# An antibody against a bacterial CPCC domain

The surface this antibody Fv covered was mostly a loop, in which two aromatic side chains preceded a glycine-rich stretch, with helix and strand residues at its edges. It belonged to our target, a bacterial cysteine-rich CPCC domain-containing protein.

The target sequence: MMKKGEYLCPCCMNYSLSTEREYEVCSICGWEDDPVQFDDPDFYGGANQMSLNDARKCFEKYTNINCKKIKA

The starting antibody: VH: EVQLVESGGGLVQPGRSLRLSCTASGFTFSDYPMSWVRQAPGKGLEWVAEIRNLILNYHTEYAESVKGRFTISRDDSKSIVYLQMNSLRTEDTALYYCTRVSQLKAKRGKEHSLAMDVWGKGTTVTVSS VL: DIQMTQSPSSVSASVGDRVTITCRASQSIYYFLNWYQQKPGKAPKLLIYAASSLQSGVPSRFSGSGSGTDFTLTISSLQPEDFASYFCQQAYKPPFTFGGGTKVEME

In silico complex, binder last:
């Protein structure tokens, strides 16, 4: 989805990407736009430390831009 | 130096239990998934189990051959991963390796993949009557 | 489960030979394939990850190729230290299964 020349980040749903499927890092939530993780939202072995679905849940719960670095 | 040291192997009878330990050093243990891989004498490698780190809620996965009998766990405060092996069978006889799973960036392009980049020397489990 | 079929199971070769090992997955694993080397009495060592990326310290005579279901490890000019067993592993979905292995031995 594109609006005003920007693409939707699949994790936080903000129009924060200048490209699609090119491993661009979202400036808002920190998600790296890995095309395999986009196509398979439960896949965790790509560029991010969690799956897209896990990152979506993390962003919803904490509403912060760096859920993939949450540590105990 | 990055190191993984397994212990706890031995000779046990079928139906008994054994717990393997793997002590990690030289890296931030809590940042990495960990796994166990085994190798029967003269045979190939068999993936056994994986435990993910805290960011992935310590999720575990098992090979079908050990599901329900083996339990992988970890103690991040001690940098140890465990394999509890119950109801042991002669087919479980193997050298058991502890491995670190790392997210590695491809040399060309921007792809990443998980791989076992650190291995221990293994600990031997022999299940025999 | 994703089955990994590795061939050949063994190869006899001489120093200087080009050696090719293949690995086939029962379903697409994209590029999530690793290659490991194991010398007798030693733990396995990561050679290649993501189908074609050489791990640090691995000589350039090793190369990997393929995507989807068919993958190849090539040793362009076999050296004495390359006589070992080689294993592929899919890294896409658990269980993260290995191929059956290929033993490269001196002719």
């Amino acid at each position: 989805m594109m609006k005003k020349g920007e693409y939707l980040c699949p994790c936080c749903m903000n129009y924060s990407l200048s490209t699609e499927r090119e491993y661009e890092v979202c400036s808002i939530c920190g998600w790296e736009d890995d095309p395999v993780q986009f196509d398979d939202p439960d896949f965790y072995g790509g560029a991010n430390q969690m799956s897209l679905n896990d990152a979506r849940k993390c962003f919803e719960k904490y509403t912060n831009i760096n859920c993939k670095k949450i540590k105990a | 130096e990055v190191q993984l040291v397994e212990s706890g192997g031995g000779l046990v009878q079928p139906g008994r239990s054994l717990r393997l330990s793997c002590t990690a050093s030289g890296f931030t243990f809590s940042d990495y998934p960990m796994s166990w891989v085994r190798q029967a004498p003269g045979k190939g490698l068999e993936w056994v189990a994986e435990i993910r780190n805290l960011i992935l809620n310590y999720h575990t996965e098992y090979a079908e051959s050990v599901k329900g009998r083996f339990t992988i766990s970890r103690d991040d405060s001690k940098s140890i991963v465990y394999l509890q092996m119950n109801s042991l069978r002669t087919e479980d006889t193997a050298l058991y390796y502890c491995t670190r799973v790392s997210q590695l960036k491809a040399k060309r392009g921007k792809e990443h993949s998980l791989a076992m980049d650190v291995w221990g020397k293994g600990t031997t489990v022999t299940v025999s009557s | 489960d994703i089955q990994m079929t590795q061939s050949p199971s063994s190869v006899s070769a001489s120093v200087g030979d080009r050696v090719t090992i293949t690995c086939r997955a029962s379903q697409s694993i994209y590029y999530f394939l690793n290659w490991y080397q194991q010398k007798p009495g030693k733990a396995p060592k990561l050679l290649i990850y993501a189908a074609s990326s050489l791990q640090s310290g691995v000589p350039s005579r090793f190369s990997g190729s393929g995507s989807g279901t068919d993958f190849t490890l090539t040793i362009s000019s076999l050296q004495p230290e390359d006589f070992a067993s080689y294993f592929c592993q899919q890294a896409y979905k658990p269980p993260f299964t290995f191929g059956g292995g290929t033993k490269v031995e001196m002719e």

All structures and binding outcomes here were predicted by computer, and none was measured. Antibody residues are marked HC (heavy chain) or LC (light chain) and numbered sequentially along each chain; unmarked residues belong to the target.

## Along the target loop

The first variant changed HC leucine 54 to tryptophan, HC lysine 110 and HC histidine 112 to aspartate, and LC tyrosine 92 to phenylalanine. It came out far behind the start in the prediction. Originally, HC Lys110 lay against target Tyr23, HC His112 covered Gly46 and Ala47, and LC Tyr92 touched Phe43 and hydrogen-bonded to Asp40. HC Leu54 had no consistent partner. The new complex could not be placed reliably, so its contacts offered no explanation.

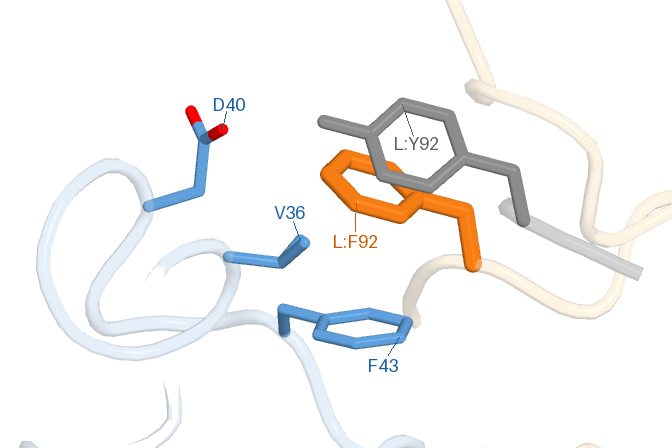
LC tyrosine 92 to phenylalanine beside Val36, Asp40 and Phe43, with the old side chain gray, the new one orange and target residues blue. Dashes in these pictures mark polar contacts in a single prediction; the description keeps to bonds found in a majority of the models.

Changing HC isoleucine 55 to threonine, HC glutamine 103 to tyrosine and LC tyrosine 92 to glutamate was predicted to be strongly deleterious. HC Ile55 had rested on Met50, Lys68 and Lys69, while HC Gln103 had hydrogen-bonded to the backbone of Gly46, Ala47 and Asn48. A rigid ring might reach that backbone poorly, though the variant's placement was uncertain and no mutation was isolated.

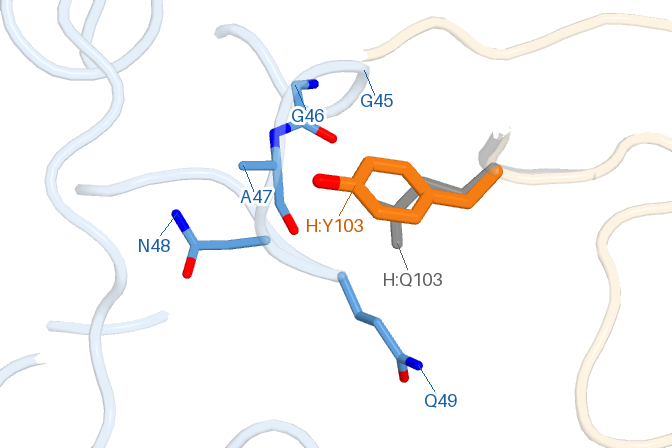
HC glutamine 103 to tyrosine near target Gly45 through Gln49, with the variant overlaid on the earlier pose.

Next came HC leucine 56 to tyrosine, HC glutamate 111 to leucine and HC leucine 114 to lysine, and the prediction put them far behind. Both original leucines had touched Tyr44, with HC Leu56 also meeting Met50 and HC Leu114 meeting Gly45; HC Glu111 had only grazed Tyr23. No dependable structure emerged, but putting a charge into that greasy contact could have been costly.

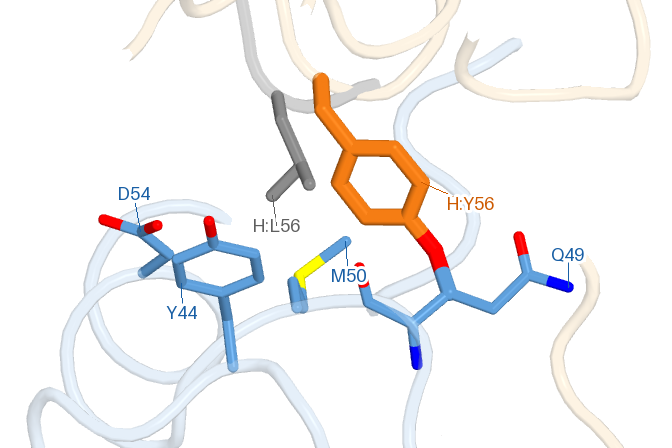
HC leucine 56 to tyrosine among target Tyr44, Gln49, Met50 and Asp54.

## The heavy-chain edges

A variant with HC proline 33 to asparagine, HC glutamate 111 to glutamine and HC histidine 112 to lysine came out ahead in the prediction and became the running best. HC Lys112 kept the Ala47 contact, left Gly46 and formed a salt bridge with Glu32. HC Asn33 newly brushed Tyr44, and HC Gln111 still grazed Tyr23. Elsewhere, HC Leu56 gained Gln49, HC Ile55 lost Met50, and HC Gln103 lost its Asn48 bond. A more positive loop may have suited the acidic Glu32, although the credit could not be divided.

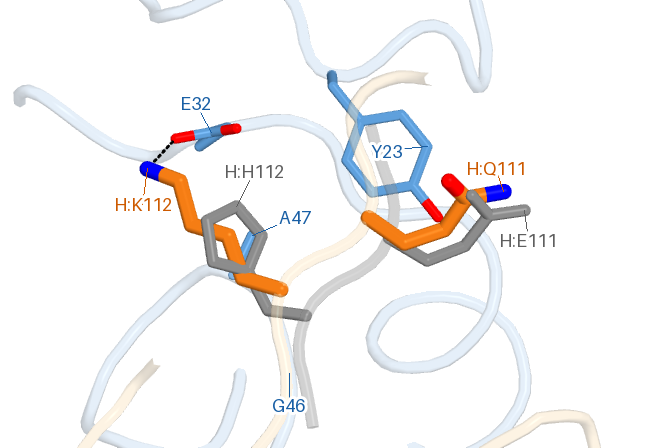
HC histidine 112 to lysine and HC glutamate 111 to glutamine, with target Tyr23, Glu32, Gly46 and Ala47.

On that background, HC asparagine 53 to aspartate, HC isoleucine 55 to leucine and HC leucine 114 to proline were predicted to be severely deleterious. In the running best, HC Asn53 hydrogen-bonded to Gln49, HC Ile55 touched Ile70, and HC Leu114 covered Tyr44 and Gly45. Proline might have distorted its loop, but there was no trustworthy complex to check.

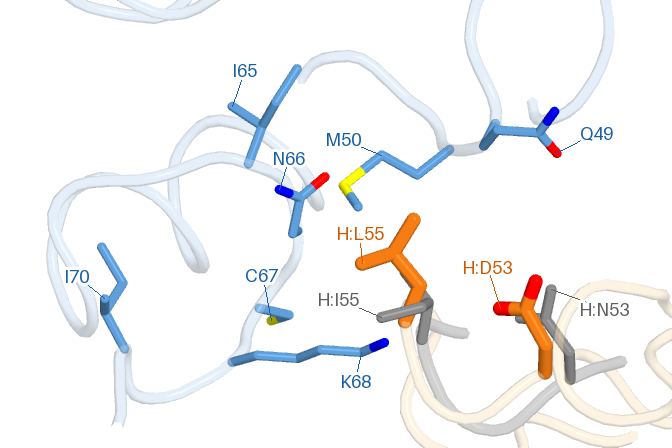
HC isoleucine 55 to leucine and HC asparagine 53 to aspartate near target Gln49, Met50 and Ile70.

Another variant combined HC lysine 105 to glutamate, HC glutamine 111 to asparagine, HC lysine 112 to histidine and LC proline 94 to asparagine. It fell behind in the prediction. Histidine returned to Gly46 and Ala47 without the Glu32 bridge, while the other mutated sites still made little or no contact. HC Arg52 lost a hydrogen bond to Tyr44, and HC Leu56 and HC Gln103 shifted partners, leaving several possible causes.

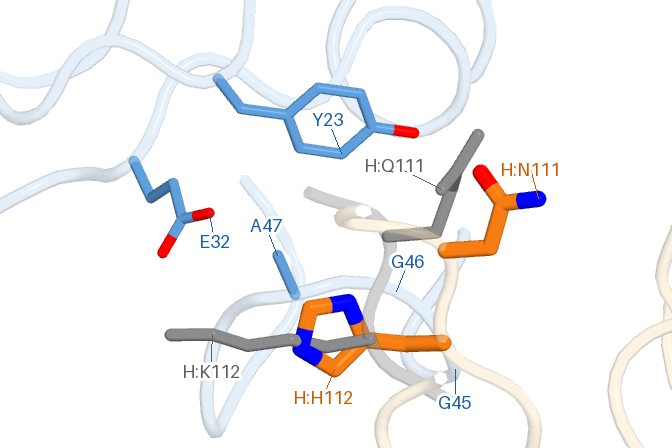
HC lysine 112 to histidine and HC glutamine 111 to asparagine beside target Tyr23, Glu32, Gly46 and Ala47.

Alone, HC alanine 106 to arginine was predicted to be neutral and was not kept. Neither side chain steadily engaged the target, although HC Gln111 settled against Tyr23.

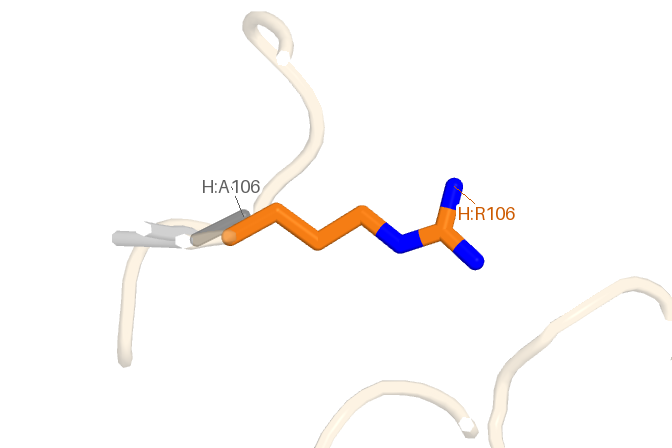
HC alanine 106 to arginine, with no target residue near enough to draw.

## Around target Tyr44 and Val36

HC glutamate 50 to tyrosine, HC arginine 52 to isoleucine and HC glutamine 103 to isoleucine together came out far behind in the prediction. HC Glu50 and HC Arg52 had both hydrogen-bonded to Tyr44, and HC Gln103 to the loop backbone. Isoleucine side chains cannot make such bonds, a plausible cost, though the new arrangement remained unresolved.

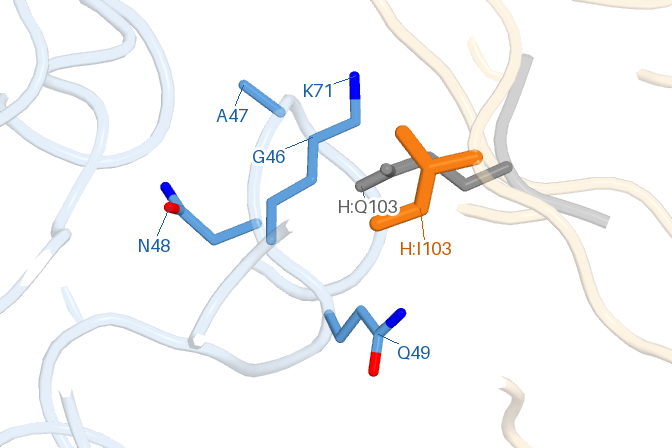
HC glutamine 103 to isoleucine with target Gly46 through Gln49 and Lys71.

For HC glutamate 50 to leucine, HC lysine 112 to arginine and LC tyrosine 92 to lysine, the predicted effect was strongly deleterious. The old residues had made polar contacts with Tyr44, Glu32 and Asp40, respectively. Arginine preserved a positive charge, whereas leucine could not preserve the Tyr44 bond. Without a reliable structure, that loss remained only a suspect.

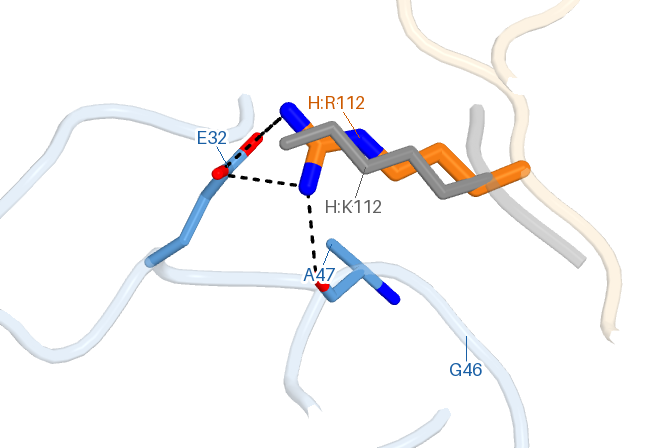
HC lysine 112 to arginine beside target Glu32, Gly46 and Ala47.

The single mutation LC tyrosine 30 to threonine landed far behind in the prediction. The ring had leaned on Val36, in a target helix, and without it the antibody had no convincing placement. Threonine was perhaps too short to cover this edge.

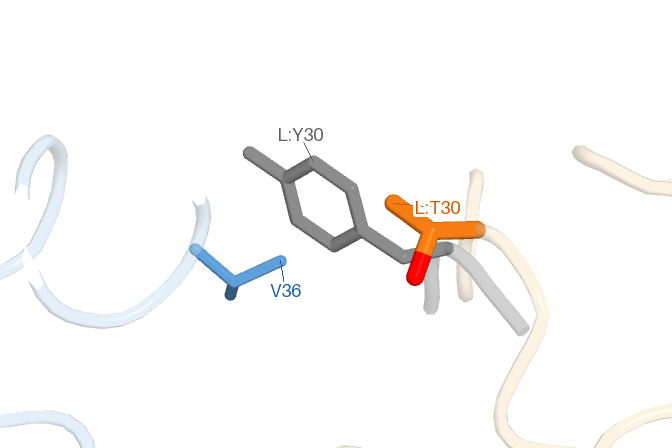
LC tyrosine 30 to threonine next to target Val36.

Combining HC glutamate 50 to phenylalanine, HC glutamine 103 to threonine, HC lysine 110 to arginine and LC tyrosine 92 to tryptophan was predicted to be highly deleterious. These sites had held Tyr44, the loop backbone, Tyr23, and Asp40 with Phe43, respectively. The new contacts were uncertain, but phenylalanine lacks a hydrogen-bonding group and threonine may have lacked reach.

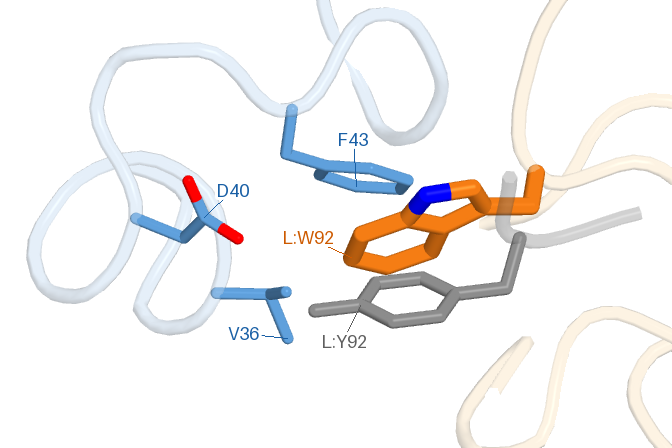
LC tyrosine 92 to tryptophan near target Val36, Asp40 and Phe43.

With HC aspartate 31 to glycine, HC isoleucine 55 to threonine and LC phenylalanine 96 to methionine, the design came out behind in the prediction. HC Gly31 lost a faint touch on Gln49, HC Thr55 left Ile70 and merely skimmed Met50, and LC Met96 scarcely reached Tyr44, where the ring had packed. A salt bridge from LC Lys93 to Asp40 also disappeared. Thinner packing was a reasonable explanation.

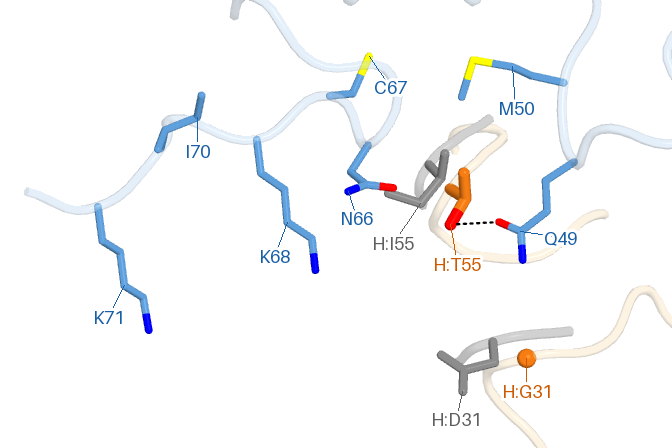
HC isoleucine 55 to threonine and HC aspartate 31 to glycine near target Gln49, Met50 and Ile70.

## Target Phe43 and the glycine stretch

LC phenylalanine 32 to isoleucine was predicted to be beneficial and gave a new running best. Isoleucine kept Phe43 but released Val36. HC Leu56 moved from Gln49 to Tyr44, and LC Tyr92 packed against Asp40, while the HC Lys112 salt bridge and the HC Gln103 bond to Ala47 were lost. The smaller hydrophobic side chain may have let its neighbours seat better.

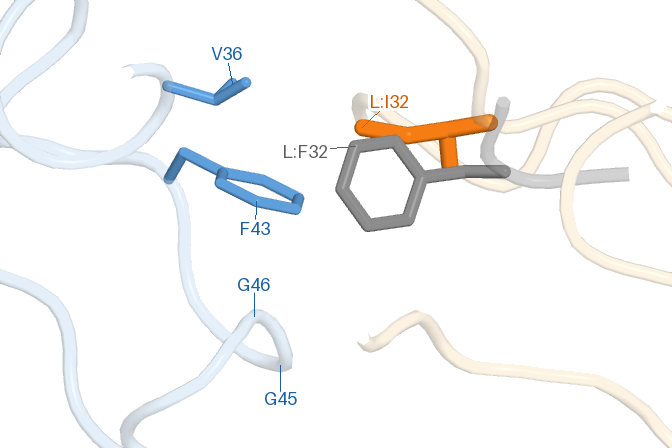
LC phenylalanine 32 to isoleucine with target Val36, Phe43, Gly45 and Gly46.

From there, HC leucine 114 to valine came out behind in the prediction. Valine touched Gly45 but no longer Tyr44, and LC Tyr92 lost its packing on Asp40. The Glu32 bridge and Ala47 bond returned, and LC Tyr31 met Val36, suggesting that reaching Tyr44 mattered more than those gains.

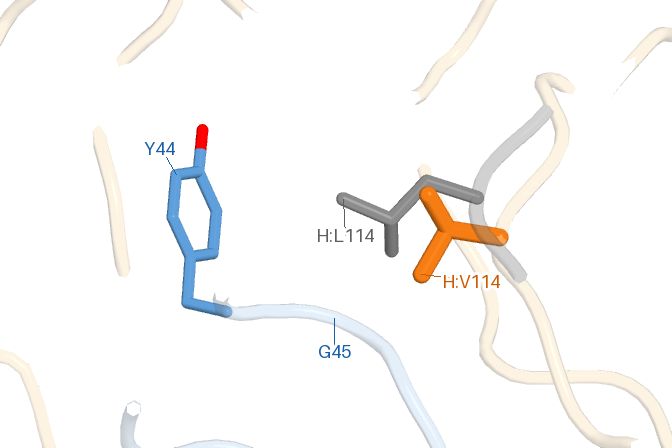
HC leucine 114 to valine beside target Tyr44 and Gly45.

A variant joining HC glutamine 103 to arginine, HC alanine 106 to arginine, LC tyrosine 92 to leucine and LC phenylalanine 96 to tryptophan was predicted to be beneficial and was kept. Where glutamine had bonded only to Gly46, HC Arg103 bonded to the Gly46 and Ala47 backbone and lay along Gly45 and Gln49. HC Arg106 still had no steady partner, and LC Trp96 maintained the Tyr44 contact. LC Leu92 kept Phe43 but gave up Asp40, which also lost its LC Lys93 bridge and gained a hydrogen bond from LC Tyr30. A long hydrogen-bond donor plausibly suited the exposed backbone, but HC Arg103 was never tested alone.

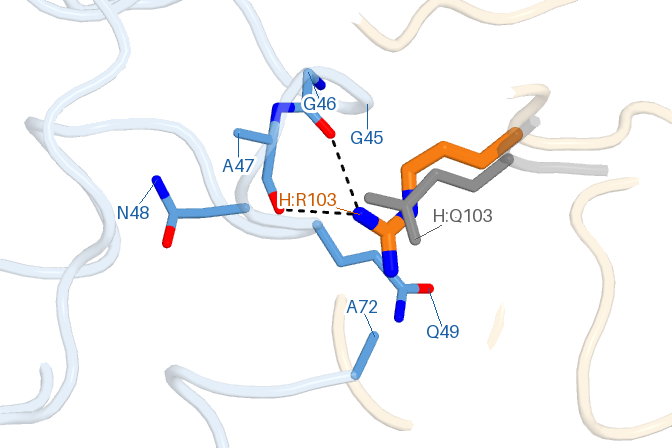
HC glutamine 103 to arginine with target Gly45 through Gln49 and Ala72.

## The whole interface

That variant was the overall best, far ahead of the start in the prediction. It carried HC Asn33, HC Arg103, HC Arg106, HC Gln111 and HC Lys112, with LC Ile32, LC Leu92 and LC Trp96.

Its sequence: VH: EVQLVESGGGLVQPGRSLRLSCTASGFTFSDYNMSWVRQAPGKGLEWVAEIRNLILNYHTEYAESVKGRFTISRDDSKSIVYLQMNSLRTEDTALYYCTRVSRLKRKRGKQKSLAMDVWGKGTTVTVSS VL: DIQMTQSPSSVSASVGDRVTITCRASQSIYYILNWYQQKPGKAPKLLIYAASSLQSGVPSRFSGSGSGTDFTLTISSLQPEDFASYFCQQALKPPWTFGGGTKVEME

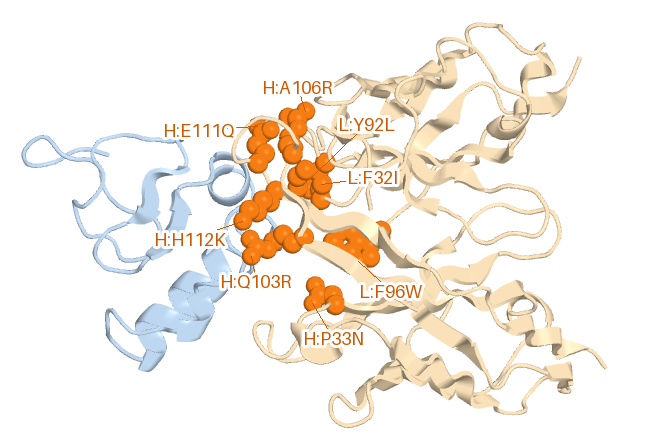
The final complex, with the target pale blue, the antibody pale orange and side chains differing from the start as orange spheres.

So what did this target want? The predictions favored surrounding Tyr44 with hydrogen bonds from HC Glu50 and HC Arg52, leucines at HC 56 and HC 114, and an aromatic ring at LC 96. They favored aliphatic side chains at LC 32 and LC 92 against Phe43, tyrosine at LC 30 beside Val36 and Asp40, and a long, flexible donor at HC 103 for the loop backbone. Lysine suited HC 112, although its salt bridge appeared dispensable.

The clearest things to avoid, judging from single mutations, were shortening LC Tyr30 or HC Leu114. With less certainty, because the mutations came in groups, the predictions also disfavored hydrophobic or aromatic replacements for HC Glu50, and short, nonpolar or aromatic side chains at HC 103.